# Antibody mutations against a DUF4926 protein from Pseudomonas japonica

A glutamate sits on a strand among valines and leucines, placing a negative charge beside a hydrophobic patch. It marks the site that an antibody Fv is designed to recognise on the target, a DUF4926 domain-containing protein from Pseudomonas japonica. All structures and effects on binding described here are computed, not measured.

Target sequence: MFKEYDVVVAVNSLSDQVFPGCTGVVLLCLDSDHYEVEFVDGDGESLEVLTVSEAALELKEDSGQS

Starting design: VH: EVQLLESGPGLVKPSQTLSLTCTVSGGSVSSRFIRWSWIRQHPGKGLEWIGYIRRSGSTYYNPSLKSRVAMSVDTSKNQFSLTLSSVTAADTAVYYCARSVGQAAPLEIWGQGTLVTVSS VL: DIQMTQSPSSLSASVGDRVTIACRASQSVSHYLNWYQQKPGKAPKLLIYAASRLESGVPSRFSGSGSGTDFTLTISSVRPEDFATYFCQQSYSKTLTFGQGTKVDIK

Here is the predicted structure of the unmutated complex.
């Protein structure tokens, strides 16, 4: 579903720092259902890199990768 | 396709400031999540990461060089730049600019490199 | 800083040989370990990221393995264009660090 470098948003609280609406970038697609995502704050600084399920994410910006 | 090209003086005298610019083409220096890095390679030796800058101007520098390094972004010219103050012969190296997407990602795109020699 | 140590520092191989290069991190870097190839006068080129994932356009004779502290780059059957210097690099920490390099020469 998601591709590497897709911009996504969390739809659930995923940690003490990552809440619904927090923006991230997909770094790795582990399988069709799980992704490593770097979540960032409003300044673009890294908050956490988390492994999350597809269901916890929504696409915000397509990476344009084929 | 994104391409990076380093430019600047090839020869710098000791105690002066080394200044380099990386010109980005095929993409924007203001791209989200991109870390724009500088790396150097001493003659016949390994690679040393100097630091990165983001589109906001936020930086993170290698602690070993932090006191002498500054970086900046010029969105109007689609460039990012490095200065290294108080240079010595130990700063002679090939300097590369490179980019990565996020913290944990590789340096996926590199410039061709530019040799800077620090000599009297 | 996380220290990256490669072994060997250099090796000689004949075309068709299997080549392995080891990289050890001073502390765990999980799978955030990358490999680069550098030919004389050229910039490093990404080969492998996330320990084992091949960058687009890289021949399948290259492979990577390992996690944590111990990693290996393998060239299953070396070709003339593979004679180069190889660097490992961790991207786990904010301060990126590289191994010292392994030069692969023709025997």
């Amino acid at each position: 579903m998601f591709k590497e470098y897709d911009v996504v948003v969390a739809v659930n609280s995923l940690s003490d720092q990552v809440f619904p609406g927090c923006t991230g970038v997909v770094l790795l697609c582990l399988d069709s259902d799980h992704y490593e995502v770097e979540f960032v704050d409003g300044d673009g600084e890294s908050l956490e890199v988390l492994t999350v399920s597809e269901a916890a994410l929504e696409l915000k910006e397509d990476s344009g990768q084929s | 396709e994104v391409q990076l090209l380093e430019s600047g003086p090839g020869l710098v005298k000791p105690s002066q400031t080394l200044s380099l610019t990386c010109t980005v083409s095929g993409g924007s220096v203001s791209s989200r999540f991109i870390r724009w890095s500088w790396i150097r390679q001493h003659p016949g030796k390994g690679l040393e990461w100097i630091g990165y800058i983001r589109r906001s101007g936020s930086t993170y520098y290698n602690p070993s060089l932090k006191s002498r390094v500054a970086m900046s972004v010029d969105t109007s010219k689609n460039q990012f730049s490095l200065t290294l103050s108080s240079v010595t012969a130990a700063d002679t190296a090939v300097y590369y600019c490179a980019r990565s997407v996020g913290q944990a990602a590789p340096l996926e795109i590199w410039g061709q490199g530019t040799l800077v020699t620090v000599s009297s | 800083d996380i220290q990256m140590t490669q072994s060997p520092s250099s090796l000689s191989a004949s075309v068709g040989d299997r080549v392995t290069i080891a990289c050890r991190a001073s502390q765990s870097v999980s799978h955030y370990l990358n490999w680069y190839q550098q030919k004389p006068g050229k910039a490093p080129k990404l080969l492998i990221y996330a320990a084992s994932r091949l960058e687009s356009g890289v021949p399948s004779r290259f492979s990577g393995s390992g996690s944590g502290t111990d990693f290996t780059l393998t060239i299953s059957s070396v070709r003339p264009e593979d004679f180069a210097t190889y660097f490992c690099q961790q991207s786990y920490s904010k301060t990126l660090t590289f191994g010292q390099g392994t030069k692969v020469d023709i025997k």

Binder residues carry H: for the heavy chain or L: for the light chain, and target residues have no prefix. Numbering is sequential along each chain and follows no antibody scheme. Each round mutates the parent, the best design so far.

At the start, H:R35 forms a salt bridge with that glutamate, E38, and H:R54 forms one with E45 in a target loop. H:F33 covers a patch around V7 and V25, while the light chain meets E4, L28 and E36.

## Round 1: E to K at H:108, Y to F at L:32, Y to H at L:49

H:K108, L:F32 and L:H49 enter together. Predicted outcome: loss of affinity, so the parent stays. The original side chains hydrogen-bond to Y5, E36 and E4 respectively, and L:Y49 also rests against L28. The mutant cannot be placed reliably on the target. Losing these bonds is a plausible cause, but no single mutation can be blamed.

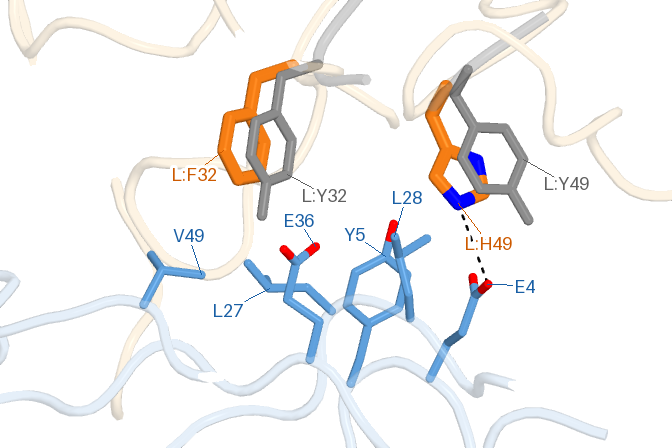
Y to H at L:49 and Y to F at L:32, with old side chains gray, new ones orange, and target E4, Y5, L27, L28, E36 and V49 blue. The close-ups each come from a single predicted structure, whose polar contacts are dashed; the text follows the consensus of the predictions, so the two can differ.

## Round 2: H to N at L:31, K to R at L:94

There is reason to expect that L:N31 with L:R94 makes binding much weaker. In the parent, L:H31 hydrogen-bonds to E36, while L:K94 only grazes E45. The mutant's position is too uncertain to reveal new contacts, and both mutations are dropped.

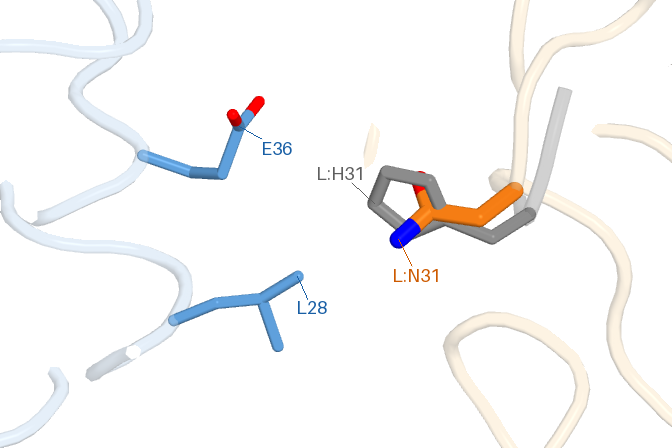
H to N at L:31, beside target L28 and E36.

## Round 3: F to L at H:33, G to R at H:102, H to Y at L:31

According to the structural model, introducing H:L33, H:R102 and L:Y31 greatly decreases binding. The mutations shrink the side chain covering V7, T23, G24, V25 and V40, add bulk near E38, and replace a hydrogen-bond partner of E36. Any of these could matter, and no dependable complex emerges to separate them. The parent stays.

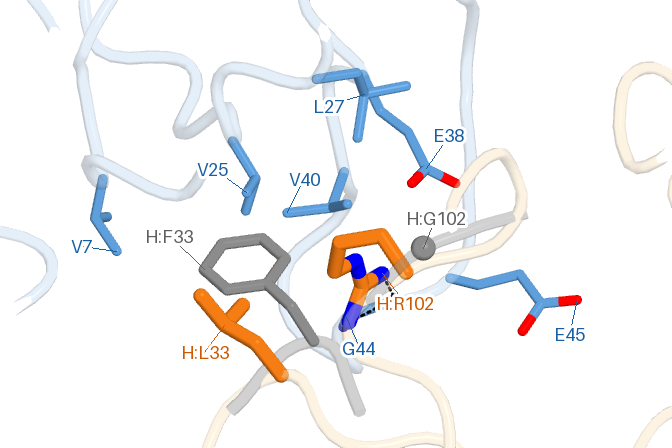
F to L at H:33 and G to R at H:102, with target residues including V7, V25, E38 and V40.

## Round 4: H to N at L:31

The only mutation is H to N at position L:31. Predicted outcome: loss of affinity. The mutant has no reliable placement and is dropped, suggesting that this parent depends on the histidine's bond to E36. The loss is smaller than in round 2, so L:R94 probably adds a cost in that pairing.

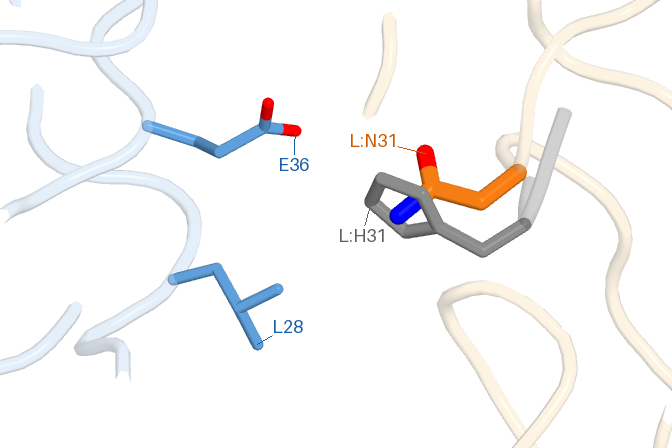
H to N at L:31, with target L28 and E36.

## Round 5: R to Q at H:54, G to K at H:102, E to W at H:108

The combination of H:Q54, H:K102 and H:W108 is expected to make binding weaker. The parent's H:R54 lies along G44 and E45, bonding to the backbone of the first and pairing with the charge of the second. Glutamine cannot form that salt bridge. The changes near E38 and Y5 may also contribute, since the new contacts are uncertain. None is kept.

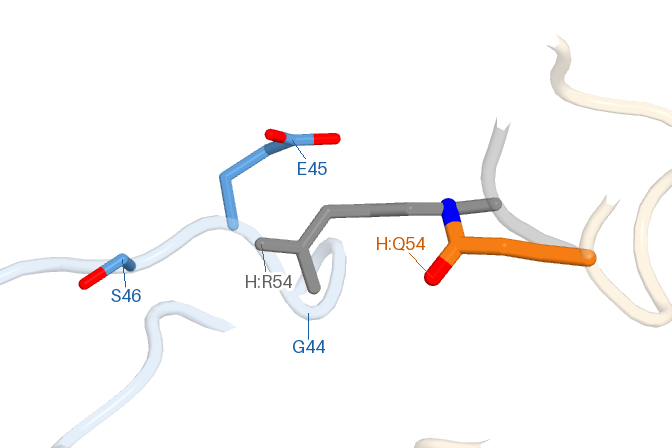
R to Q at H:54, beside target G44, E45 and S46.

## Round 6: V to I at H:101

According to the model, V to I at position H:101 leaves binding about the same. Both branched side chains lean on Y5, and the extra carbon appears to add nothing useful. Valine stays.

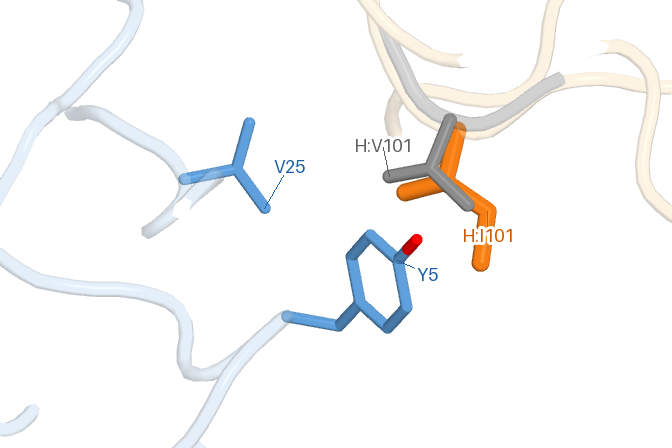
V to I at H:101, with target Y5 and V25.

## Round 7: R to E at H:32, G to L at H:102, Q to L at H:103

H:E32, H:L102 and H:L103 enter together. Predicted outcome: gain of affinity. Where glycine hardly reaches E38, H:L102 fits against V25, E38 and V40. Leucine suits a surface made of valines and the carbon stem of a glutamate. H:L103 retains the backbone hydrogen bond to E38, the H:A104 backbone gains one, and H:R35 now bonds to S46.

At H:32, the salt bridge to E61 disappears, as does the close approach to like-charged K60. The new packing is a likely source of the gain, though this round does not isolate it. All three mutations pass into the new parent.

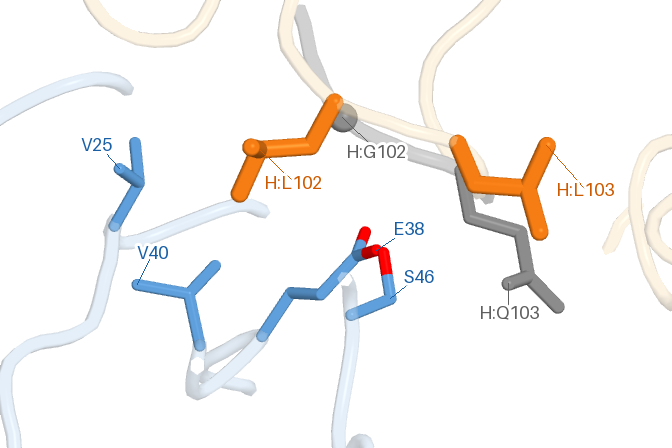
G to L at H:102 and Q to L at H:103, with target V25, E38, V40 and S46.

## Round 8: Y to F at H:52, R to Y at H:54, L to R at H:102

There is reason to expect much weaker binding with H:F52, H:Y54 and H:R102. Phenylalanine lacks the hydroxyl that H:Y52 offers E45, and H:Y54 only skims the loop where arginine forms a salt bridge. H:S58 also lets go of E45.

H:R102 keeps leucine's packing partners and bonds to the G44 backbone, but the bonds from H:A104 to E38 and H:R35 to S46 vanish. Stripping E45 of its polar partners probably explains much of the loss. The parent stays.

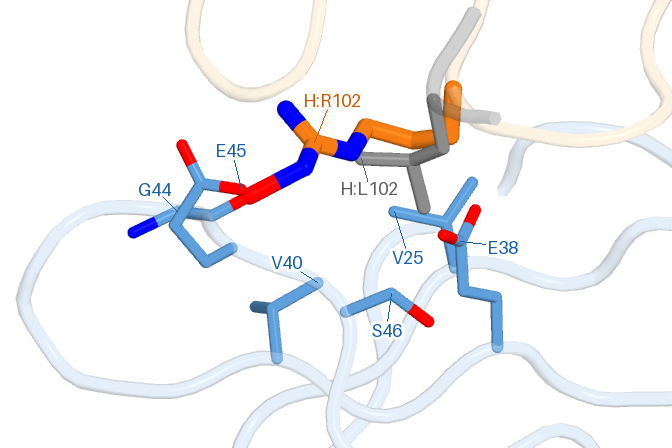
L to R at H:102, with target residues including V25, E38, V40 and G44.

## Round 9: S to E at H:31

In the model, S to E at position H:31 leaves binding essentially unaffected. Neither residue makes lasting contact with the target, which may be why the added charge is tolerated. Serine stays.

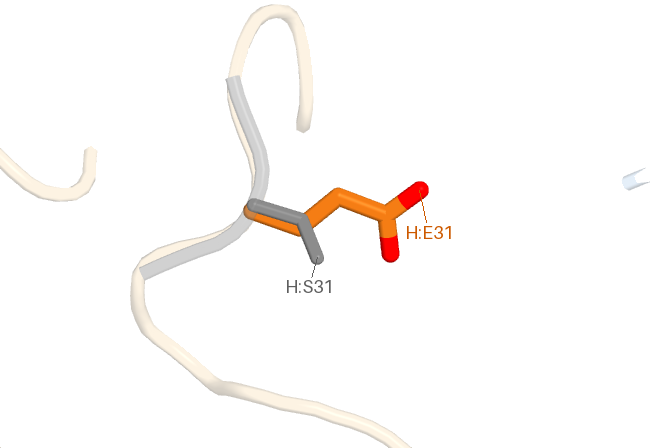
S to E at H:31, with no target residue near enough to draw.

## Round 10: L to K at H:103, A to W at H:104, Y to T at L:49

This variant carries H:K103, H:W104 and L:T49. Predicted outcome: loss of affinity. Both heavy-chain positions keep their backbone bonds to E38 and add packing, lysine against S46 and tryptophan against E38, E48 and V49.

However, threonine gives up tyrosine's hold on E4 and L28, L:Y32 loses its bond to E36, and H:R54 no longer rests on G44. These losses seem to outweigh the added contact, and the mutations are dropped.

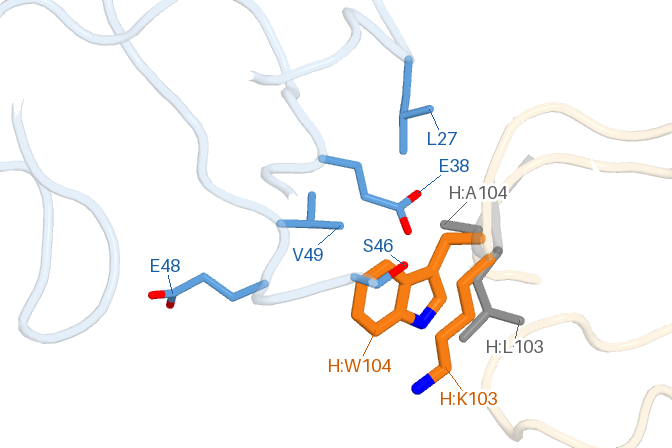
A to W at H:104 and L to K at H:103, with target L27, E38, S46, E48 and V49.

## Round 11: H to N at L:31

On the current parent, H to N at position L:31 is expected to make binding neither clearly stronger nor weaker. Asparagine loses the hydrogen bond to E36 and merely brushes E36 and L28. The same mutation is costly in round 4, so the round 7 changes may make this bond dispensable. Histidine stays.

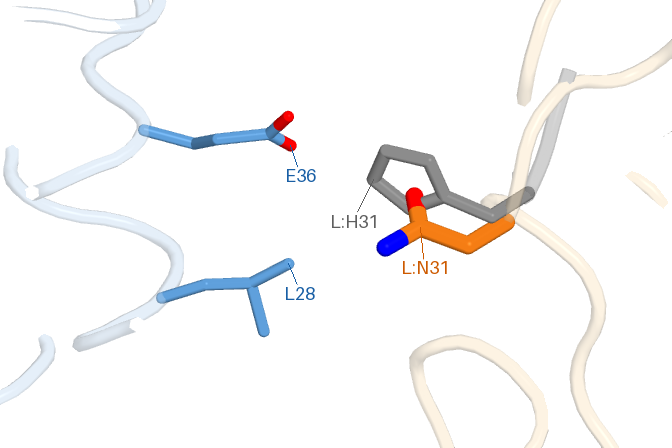
H to N at L:31, next to target L28 and E36.

## Round 12: E to D at H:108

According to the model, E to D at position H:108 leaves binding about the same. The shorter aspartate keeps the charge but loses the hydrogen bond to Y5, which suggests that this bond contributes little here. Glutamate stays.

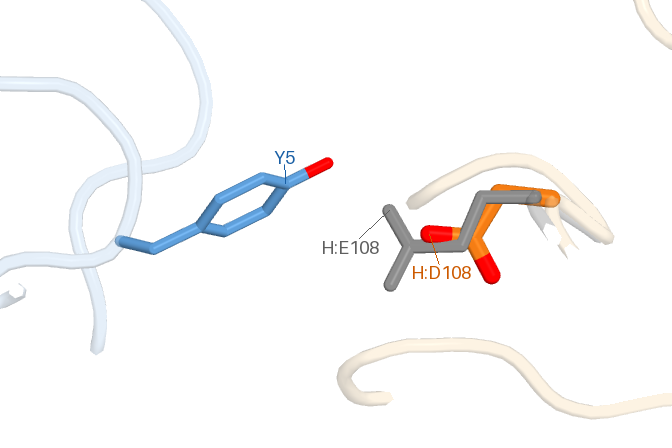
E to D at H:108, with target Y5.

## Round 13: R to H at H:35

The only mutation is R to H at position H:35. Predicted outcome: gain of affinity. In this parent, arginine bonds to S46 and no longer has its initial salt bridge to E38. Histidine makes no persistent target contact, so the contacts do not explain the gain. A smaller residue might ease crowding near the altered heavy-chain loop. H:H35 is carried forward.

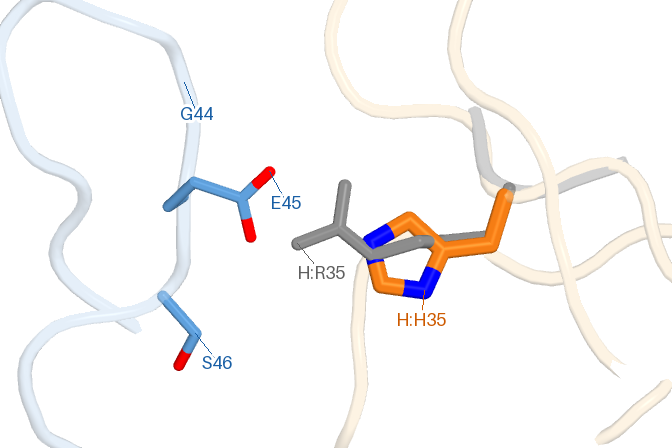
R to H at H:35, with target G44, E45 and S46.

## Round 14: L to V at H:102, L to E at H:103, Y to F at L:49

There is reason to expect that H:V102, H:E103 and L:F49 together make binding much weaker. Valine touches V25 and E38 but falls short of V40. H:E103 keeps its backbone bond while bringing a negative charge close to E38. L:F49 rests on E4 and Y5, without tyrosine's hydrogen bond to E4 or its contact with L28.

Each change could hurt, and gains elsewhere, including a salt bridge from H:E32 to K60, evidently do not compensate. The parent stays.

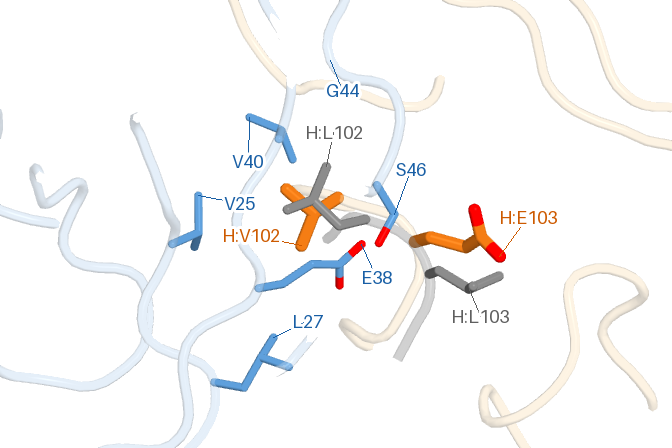
L to V at H:102 and L to E at H:103, with target residues including V25, E38 and V40.

## Round 15: L to G at H:102, K to R at L:94

In the model, H:G102 with L:R94 sharply decreases binding. Glycine gives up leucine's packing on V25, E38 and V40, and the bonds from H:A104 to E38 and H:R54 to the D43 backbone disappear. L:R94 also fails to keep lysine's salt bridge to E45. The result fits an anchoring role for leucine, although the two effects are not separated. Neither mutation is kept.

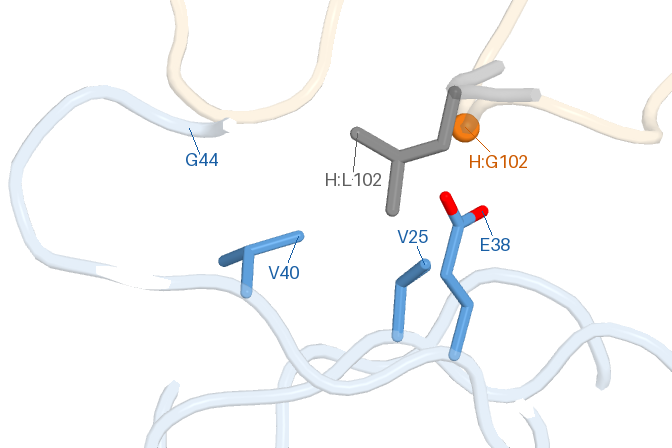
L to G at H:102, with target V25, E38, V40 and G44.

## Round 16: Y to W at L:32, K to R at L:94

L:W32 and L:R94 enter together. Predicted outcome: gain of affinity. Tryptophan trades tyrosine's hydrogen bond to E36 for broad contact with L27, L28, E36 and V49, a largely hydrophobic surface suited to its bigger ring. Arginine here preserves the E45 salt bridge and adds a bond to the S46 backbone.

Because L:R94 also appears in losing variants, tryptophan may be the main contributor, but it is not tested alone. Both join the parent.

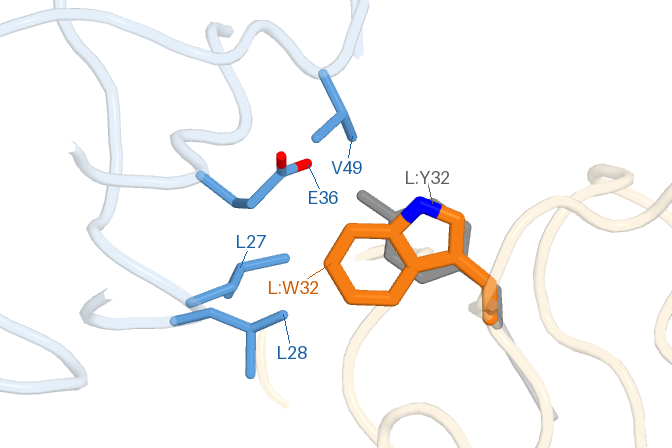
Y to W at L:32, with target L27, L28, E36 and V49.

## Round 17: R to L at H:54, A to P at H:104

Introducing H:L54 and H:P104 is expected to make binding much weaker. Leucine still touches E45 but cannot reproduce arginine's salt bridge or its bonds to the D43 and G44 backbone. Proline meets L27 but lacks the amide hydrogen that alanine donates to E38.

Nearby, H:L103 loses its own bond to E38, H:L102 leaves V25, and L:W32 leaves V49. Either mutation could account for the loss, and both are dropped.

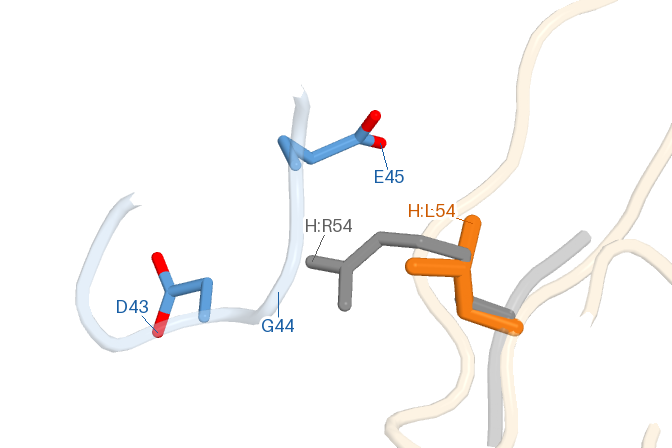
R to L at H:54, with target D43, G44 and E45.

## The resulting design

The best design comes from round 16 and is predicted to bind far better than the start. It carries H:E32, H:H35, H:L102, H:L103, L:W32 and L:R94.

Final design: VH: EVQLLESGPGLVKPSQTLSLTCTVSGGSVSSEFIHWSWIRQHPGKGLEWIGYIRRSGSTYYNPSLKSRVAMSVDTSKNQFSLTLSSVTAADTAVYYCARSVLLAAPLEIWGQGTLVTVSS VL: DIQMTQSPSSLSASVGDRVTIACRASQSVSHWLNWYQQKPGKAPKLLIYAASRLESGVPSRFSGSGSGTDFTLTISSVRPEDFATYFCQQSYSRTLTFGQGTKVDIK

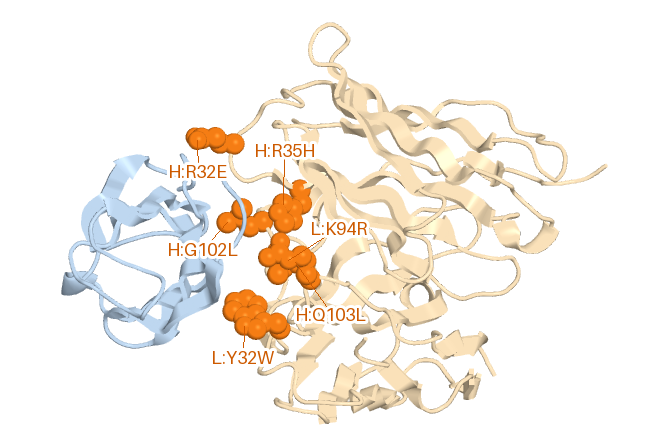
The whole final complex, with the target pale blue, the binder pale orange, and side chains that differ from the start as orange spheres.

## What this target wants from a binder

Around E38, the predictions favor a leucine-sized hydrophobic side chain at H:102 that spans V25 and V40, with free backbone amides at H:103 and H:104 to bond to the glutamate. Histidine is preferred over arginine at H:35, the only gain traced to a single mutation.

At the E45 loop, they favor positive charge and hydrogen-bond donors: arginine at H:54, hydroxyls at H:52 and H:58, and a basic residue at L:94. Aromatic rings cover the hydrophobic patches, with H:F33 on V7 and V25, L:W32 on L27, L28 and V49, and L:Y49 on L28 while bonding to E4.

The changes to avoid are glycine, valine or a basic residue at H:102, an acid at H:103, proline at H:104, and replacement of H:R54 or L:Y49. These warnings are inferences from combined mutations. H:31, H:101 and H:108 tolerate the single changes tried, while the need for histidine at L:31 depends on the rest of the interface.